# Mutating a minibinder against a bacterial response regulator transcription factor

Target, a bacterial response regulator transcription factor (possibly one domain of it): MTDSKTILIIEDEKVILHTLKDFLEVEGYDVLIAGNGLVALELLNNTPMPDLLLLDMKMPKMNGWEFARAYSENFKERAPIIVATAAVDAEQRARDVNAIDWVEKPFNLDILLEKIKKYTFQ

Starting binder: MDEEEQDALLAELLAILRQLLRRIKNPGGSDGGKREFREIARKLLRLLYEEEEEEEEEDREEEQ

Here is the predicted structure of the unmutated complex.
């Protein structure tokens, strides 16, 4: 078995979600996906903790802030979060959810992959 | 580009990505296939996010 890292992508737009999943799998990662924060929390309760979360801040049902709060309240050992946001105040939004980093949308995929490698020690 | 043209471009890019992914999964796939996949995926994501930005800008203008 390869010693691959697992990324959880939390994103409500299905085409974006599956494209990112395919991209990261091509790069050698195992990928879990969740279409909203509630699904993500249930998935986290039923799987080993991933190595990194990529969290979209704008989501229906449970936004990124609401997810991050529930995540911190329900899990003691937590993977780091990279926040994805279109907002001009991306750094502040990352701070608000205690994320380790952020990427501005639309992504440069090379920058995204570089950050994912950084925080998964690849 | 109007919404119908954007939707058609999106569908075309998705079809290309699916074909490239199948080629990458086959034994003997080359780094060229992965590079092309990355290039098309980048274009697709930019198009999708540009639609998201336009929607936000329109909402802001209506509120003013």
């Amino acid at each position: 078995m390869t010693d691959s890292k697992t990324i959880l992508i939390i994103e409500d737009e299905k085409v974006i979600l599956h494209t990112l999943k395919d991209f990261l799998e091509v790069e050698g990662y195992d990928v879990l996906i969740a279409g909203n924060g509630l699904v993500a929390l249930e998935l986290l309760n039923n799987t080993p903790m991933p190595d990194l979360l990529l969290l979209d801040m704008k989501m229906p049902k449970m936004n990124g802030w609401e997810f991050a709060r529930a995540y911190s309240e329900n899990f003691k050992e937590r993977a780091p979060i990279i926040v994805a946001t279109a907002a001009v105040d991306a750094e502040q939004r990352a701070r608000d959810v205690n994320a380790i980093d952020w990427v501005e949308k639309p992504f440069n995929l090379d920058i995204l992959l570089e950050k994912i490698k950084k925080y998964t020690f690849q | 580009m109007d919404e119908e043209e954007q939707d058609a471009l999106l569908a075309e890019l998705l079809a290309i990505l699916r074909q490239l992914l199948r080629r990458i999964k086959n034994p003997g796939g080359s780094d060229g296939g992965k590079r092309e996949f990355r290039e098309i995926a980048r274009k697709l994501l930019r198009l999708l996010y540009e639609e998201e930005e336009e929607e936000e800008e329109e909402d802001r203008e209506e509120e003013q």

All structures and effects on binding reported here came from computation rather than experiment.

## 1. Positions 34 and 56

The first step mutated the starting binder from K to Q at position 34 and E to K at position 56. Computed binding held steady, so the start remained the working design. In the second helix, Q34 kept the contact with target V26, while K56 gave up the salt bridge to target K58, which therefore seemed dispensable.

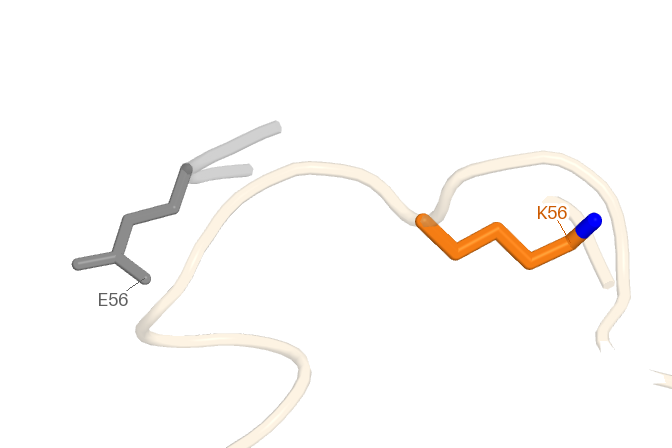
E to K at position 56, with the old binder laid onto the new pose and no target residue near enough to draw; close-ups show old side chains in gray, new ones in orange and target residues in blue. Here and below, any dashes link polar atoms that lie close in one sampled model; the text goes by what most predictions agree on, which may be fewer bonds.

## 2. Positions 14 and 44

With L to I at position 14 and L to G at position 44, computed binding went down, and the pair was dropped. Both leucines, one from each helix, had rested on target V15, and L44 also on T19. The variant could not be placed reliably. Glycine removes a side chain and destabilizes helices, a possible cause.

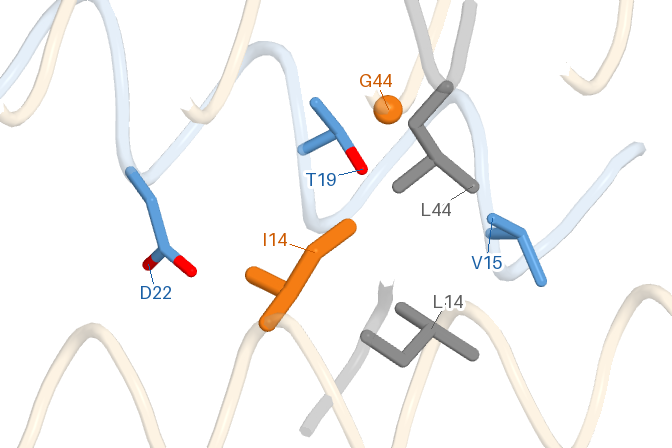
L to I at position 14 and L to G at position 44, beside target V15, T19 and D22.

## 3. Positions 37, 52 and 53

Mutating F to W at position 37, E to K at position 52 and E to D at position 53 gave a poorer predicted binder, which was discarded. F37 had lain against target D22 and F23, E52 had paired with target K105, and E53 had grazed K105 and P106. With no dependable pose, the cause remained unclear.

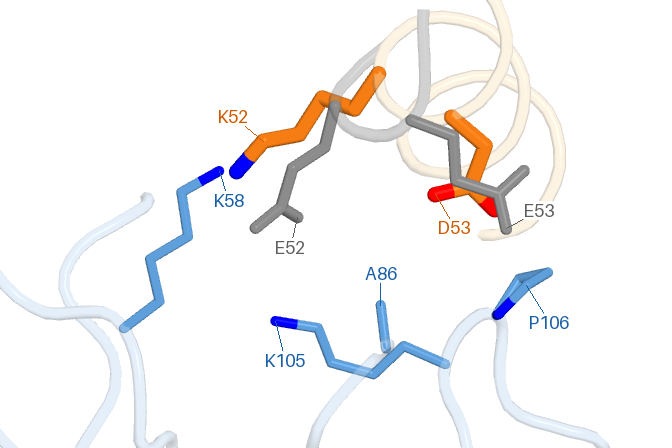
E to K at position 52 and E to D at position 53, near target K58, K105 and P106.

## 4. Positions 44, 46 and 48

The mutations L to V at position 44, R to M at position 46 and L to A at position 48 were predicted to improve binding, and the variant became the working design. V44 only brushed target V15 and T19, A48 kept target I16 but lost V15, and M46, like the arginine, skimmed target P106. Binder L14 also loosened from V15. Reduced contact did not explain the gain, though smaller side chains may have let the helix sit more comfortably.

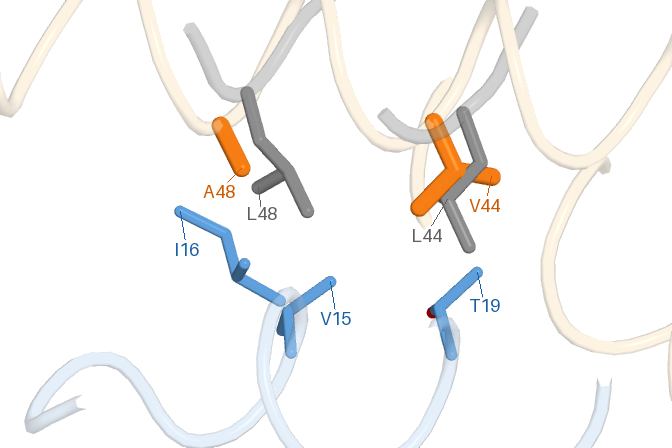
L to A at position 48 and L to V at position 44, facing target V15, I16 and T19.

## 5. Positions 14, 17 and 60

A variant with L to Y at position 14, L to V at position 17 and R to L at position 60 underperformed in silico and was set aside. The first-helix leucines had lightly touched target T19, and L14 also V15, while R60 had no lasting contact. The new placement was uncertain, and such faint contacts offered little explanation.

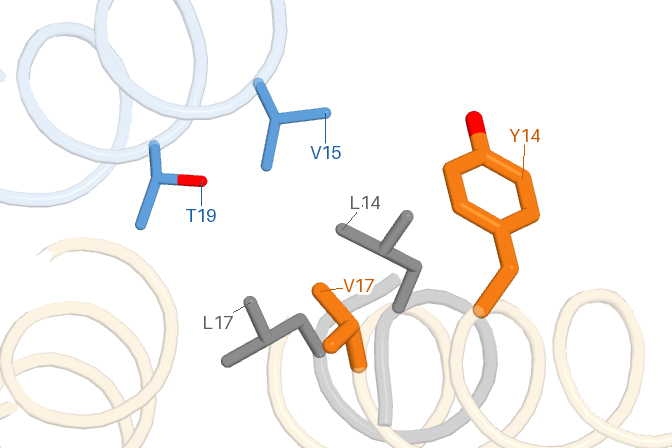
L to Y at position 14 and L to V at position 17, laid onto the earlier pose near target V15 and T19.

## 6. Positions 45, 49 and 62

Computed binding barely moved with L to V at position 45, Y to E at position 49 and E to R at position 62, so the working design stayed. V45 retained target T19 and traded I16, L20 and L109 for F107. E49 lost target F107 but formed a salt bridge with K105, and R62 stayed clear. Elsewhere, binder R42 reached target L109, and binder E52 neared the similarly charged target E13. Gains and losses may have cancelled.

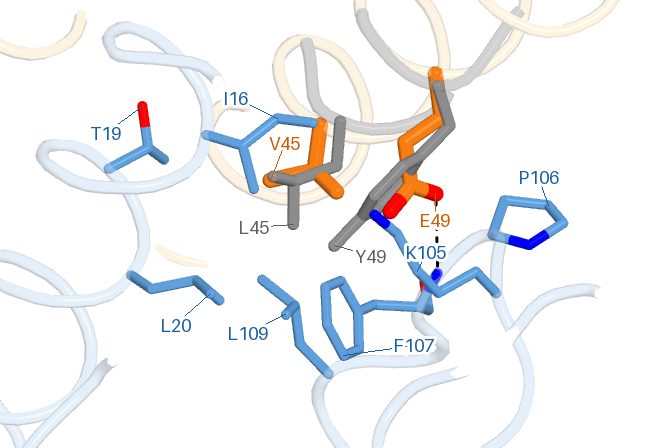
Y to E at position 49 and L to V at position 45, with target I16, T19, K105, F107 and neighbors.

## 7. Positions 52 and 60

Changing E to R at position 52 and R to F at position 60 left predicted binding much the same, and neither was kept. E52 had bridged to target K105 while sitting near the acidic E11 and D56. R52 instead formed salt bridges with target E11, D12 and D56 and hydrogen-bonded to the K58 backbone, but faced the positive K105. Position 60 still made no steady contact. This mixed patch apparently offered either charge both attraction and repulsion.

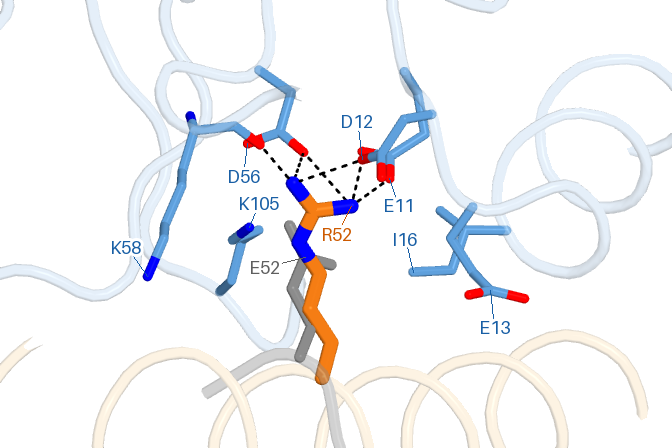
E to R at position 52, among target E11, D12, D56, K58 and K105.

## 8. Positions 45, 49 and 56

Together, L to N at position 45, Y to M at position 49 and E to K at position 56 were predicted to impair binding and were not retained. M49 preserved the tyrosine's contacts, and K56 leaned on target K58 and A86. N45, however, only grazed the nonpolar patch around target I16, L20 and L109 that leucine had filled. A polar amide there was the likeliest liability.

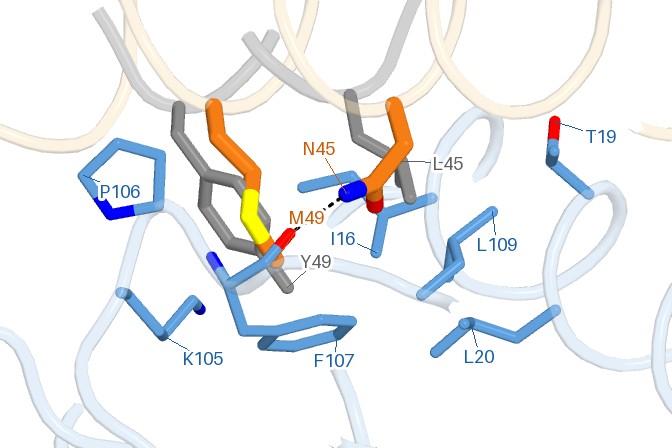
Y to M at position 49 and L to N at position 45, with target I16, L20, F107, L109 and neighbors.

## 9. Positions 45 and 49

Computed binding went up with L to V at position 45 and Y to Q at position 49, and both entered the working design. V45 sat against target T19, F107 and L109. Q49 gave up the tyrosine's contacts with target I16 and K105, kept P106 and F107, and hydrogen-bonded to the F107 backbone. Binder L14 regained target V15, and binder R42 met target L109. Since V45 had brought no net gain in step 6, the glutamine's hydrogen bond plausibly mattered.

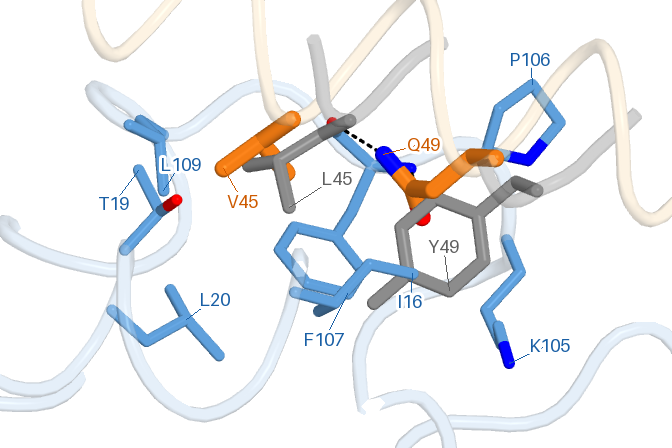
Y to Q at position 49 and L to V at position 45, with target T19, P106, F107, L109 and neighbors.

## 10. Positions 34, 38 and 52

The combination of K to H at position 34, R to Y at position 38 and E to Q at position 52 performed on a par in silico and was not adopted. H34 loosened from target V26. Y38 covered target F23 and V26, replacing the salt bridge to E27 with a hydrogen bond. Q52 hydrogen-bonded to target E11 and K105, shedding both a salt bridge and nearby repulsion. Neutral polar contacts seemed adequate substitutes.

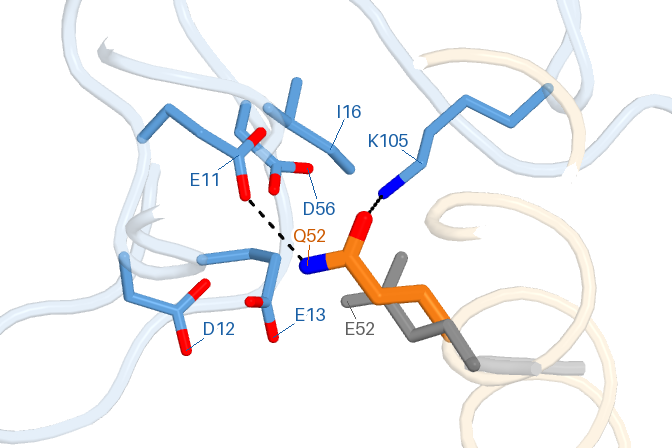
E to Q at position 52, near target E11, D12, D56 and K105.

## 11. Positions 21, 37 and 42

Mutating L to N at position 21, F to M at position 37 and R to L at position 42 sent computed binding sharply down, and the variant was dropped. L21 had touched target D22, F37 had covered D22, F23 and V26, and R42 had lain on L109 while pairing with D110. No trustworthy pose emerged, perhaps because the aromatic ring and the salt bridge were lost together.

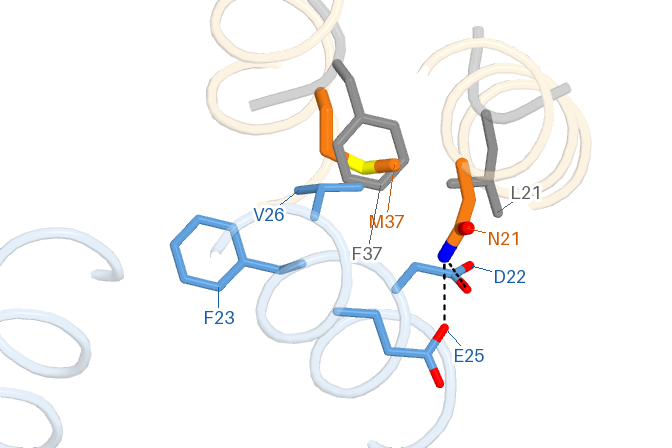
F to M at position 37 and L to N at position 21, beside target D22, F23, E25 and V26.

## 12. Positions 6, 9 and 53

With Q to M at position 6, L to R at position 9 and E to I at position 53, the variant outperformed the working design in silico and replaced it. The two first-helix positions had no steady target contact before or after. I53 rested on target P106, as the glutamate had. A nonpolar side chain may suit the proline ring better, though its effect was not isolated.

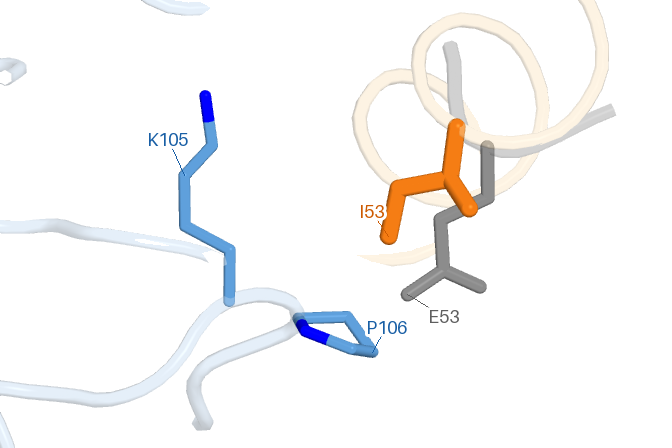
E to I at position 53, next to target K105 and P106.

## 13. Positions 24 and 42

Replacing I with G at position 24 and R with K at position 42 was predicted to impair binding, so the working design stood. K42 kept the arginine's contact with target L109 and its salt bridge to D110, while G24 lost a light touch on target V26. These small differences explained little, although glycine may have weakened the first helix.

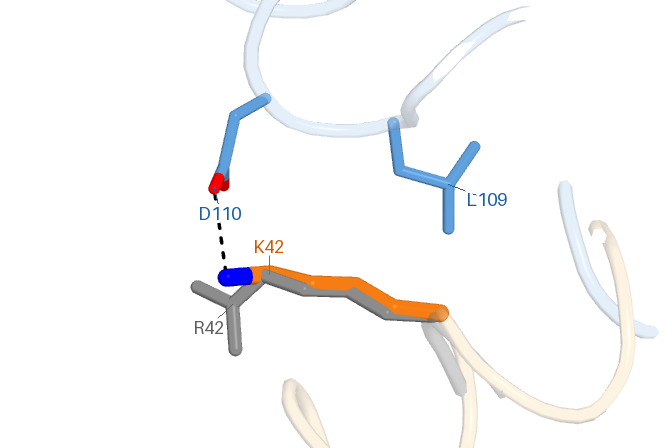
R to K at position 42, with target L109 and D110.

## 14. Positions 37, 41 and 49

A far poorer predicted binder came from F to H at position 37, A to D at position 41 and Q to S at position 49, and it was discarded. Its position on the target was uncertain. F37 and A41 had both pressed on target F23, an unfavorable neighbor for a charged aspartate. Serine was also probably too short to reproduce the glutamine's bond to the target F107 backbone.

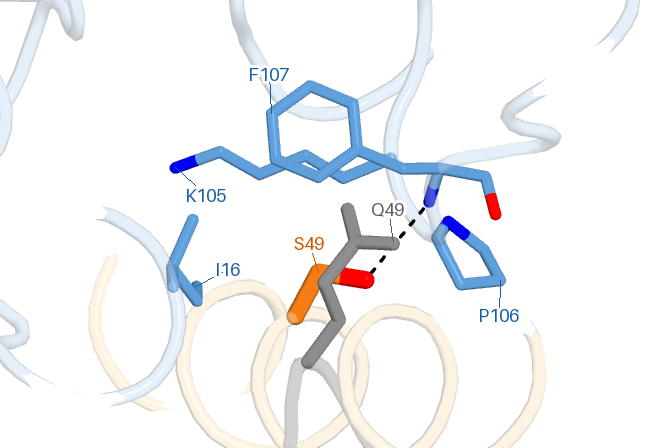
Q to S at position 49, near target I16, K105, P106 and F107.

## 15. Positions 10, 37 and 48

Computed binding went down steeply with L to F at position 10, F to Q at position 37 and A to Q at position 48, and none was kept. L10 had contacted target V15, and A48 both V15 and I16. Without a reliable pose, crowding there and loss of the ring against target F23 were only candidate explanations.

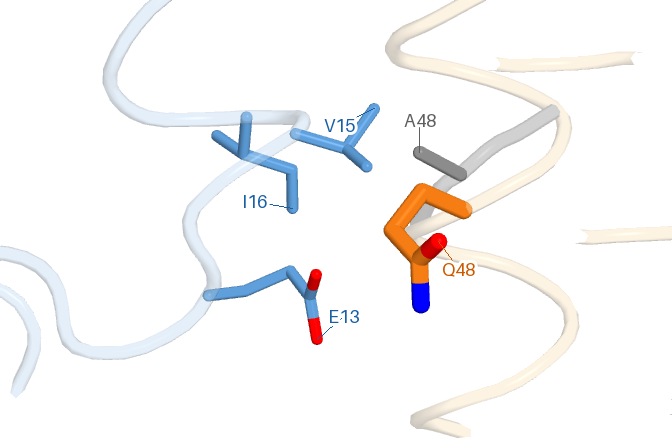
A to Q at position 48, facing target E13, V15 and I16.

## 16. Positions 21, 37 and 52

The mutations L to G at position 21, F to A at position 37 and E to I at position 52 were predicted to impair binding severely and were left behind. G21 and A37 merely skimmed target V26, abandoning D22 and F23. I52 touched target E13 instead of pairing with K105. Binder L17 and K25 gained contacts with target T19 and E25, respectively, but binder R42, M46 and E56 lost packing against target D110, P106 and K58. The binder appeared to shift without its large nonpolar side chains.

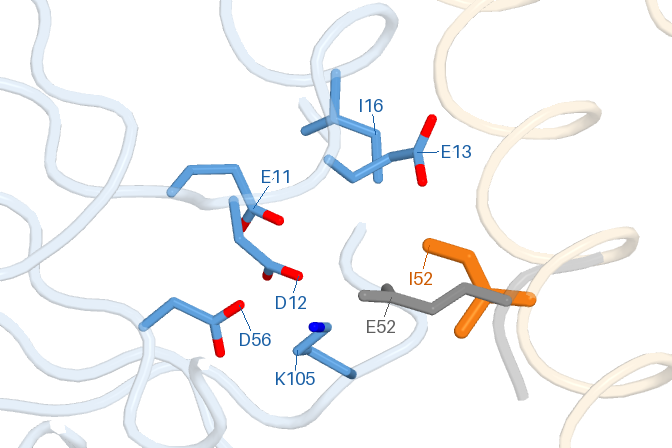
E to I at position 52, near target E11, E13, D56 and K105.

## 17. Positions 28, 46 and 49

A variant carrying G to I at position 28, M to Q at position 46 and Q to L at position 49 underperformed in silico and was not taken forward. Loop position 28 stayed away from the target, and Q46 lost target P106. L49 touched target I16, K105, P106 and F107, but its side chain could not hydrogen-bond to the backbone. Either loss could have contributed.

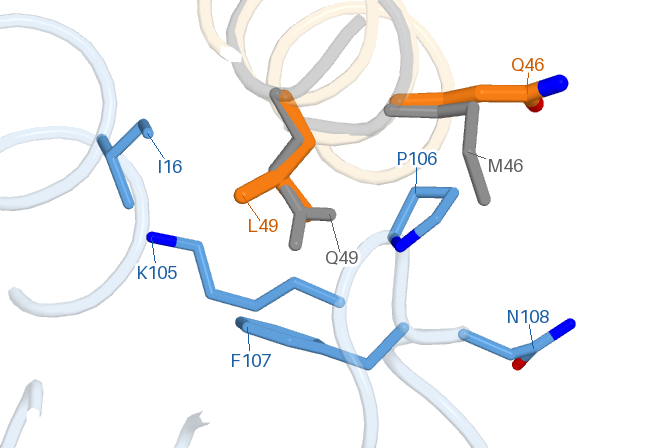
Q to L at position 49 and M to Q at position 46, with target I16, K105, P106 and F107.

## 18. Positions 3, 27 and 38

Mutating E to I at position 3, P to G at position 27 and R to K at position 38 gave a better predicted binder, which became the working design. Binder positions 3 and 27, in the first helix and the loop, remained without steady target contact. K38 preserved the arginine's contact with target F23 and salt bridge to E27. The contacts did not account for the gain.

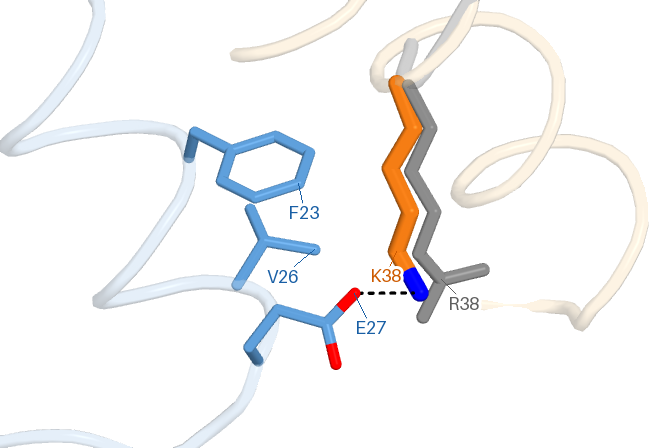
R to K at position 38, with target F23, V26 and E27.

## 19. Positions 44, 46 and 49

With V to Y at position 44, M to I at position 46 and Q to V at position 49, computed binding went far down, and the working design was retained. V44 had rested on target T19 and M46 on target P106. The variant had no dependable pose. Tyrosine may have crowded the interface, and valine could not replace the glutamine's hydrogen bond to target F107.

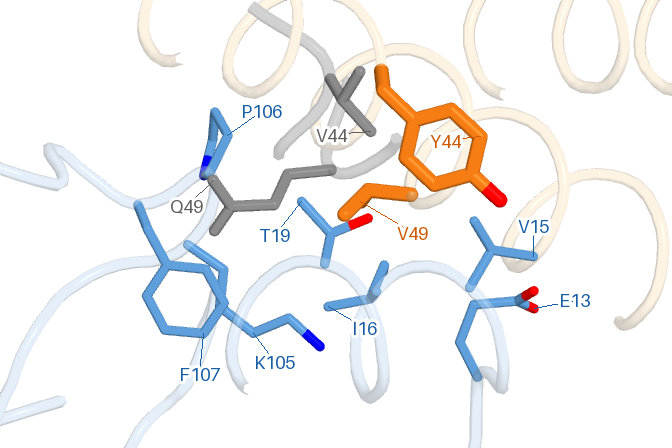
Q to V at position 49 and V to Y at position 44, with target V15, T19, P106, F107 and neighbors.

## What the predictions favored

The best design combined the mutations of steps 4, 9, 12 and 18. It was a far better predicted binder than the start, with a confidently modelled interface.

Final binder: MDIEEMDARLAELLAILRQLLRRIKNGGGSDGGKREFKEIARKVVMLAQEEEIEEEEEDREEEQ

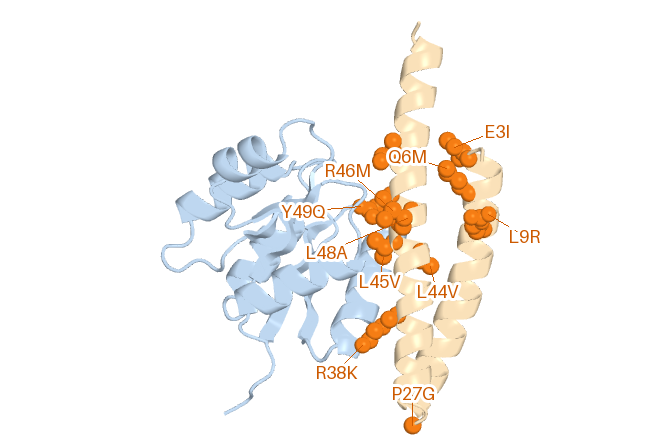
The final complex, with the target in pale blue, the binder in pale orange and side chains that differ from the start as orange spheres.

The binder's second helix carried most of the interface, with L14 and L21 of the first touching target V15 and D22. The predictions favored F37 and a small A41 against target F23. Every variant that replaced F37 underperformed, though always alongside other mutations. Compact nonpolar V44, V45 and A48 suited the surface formed by target I16, T19, F107 and L109. At target P106 and F107, the preferred arrangement was Q49 bonding to the backbone, with nonpolar M46 and I53 on the proline.

Binder K38 and R42 supplied positive partners for target E27 and D110, although tyrosine was tolerated at position 38. Binder positions 34, 52 and 56 were more forgiving, with E, R and Q all accepted at 52.

The predictions disfavored combinations that put glycine into the helices, tyrosine at 44, aspartate at 41, asparagine at 45 or glutamine at 48, or that replaced Q49 with a shorter or nonpolar side chain. Because mutations always came in groups, these preferences remained inferences.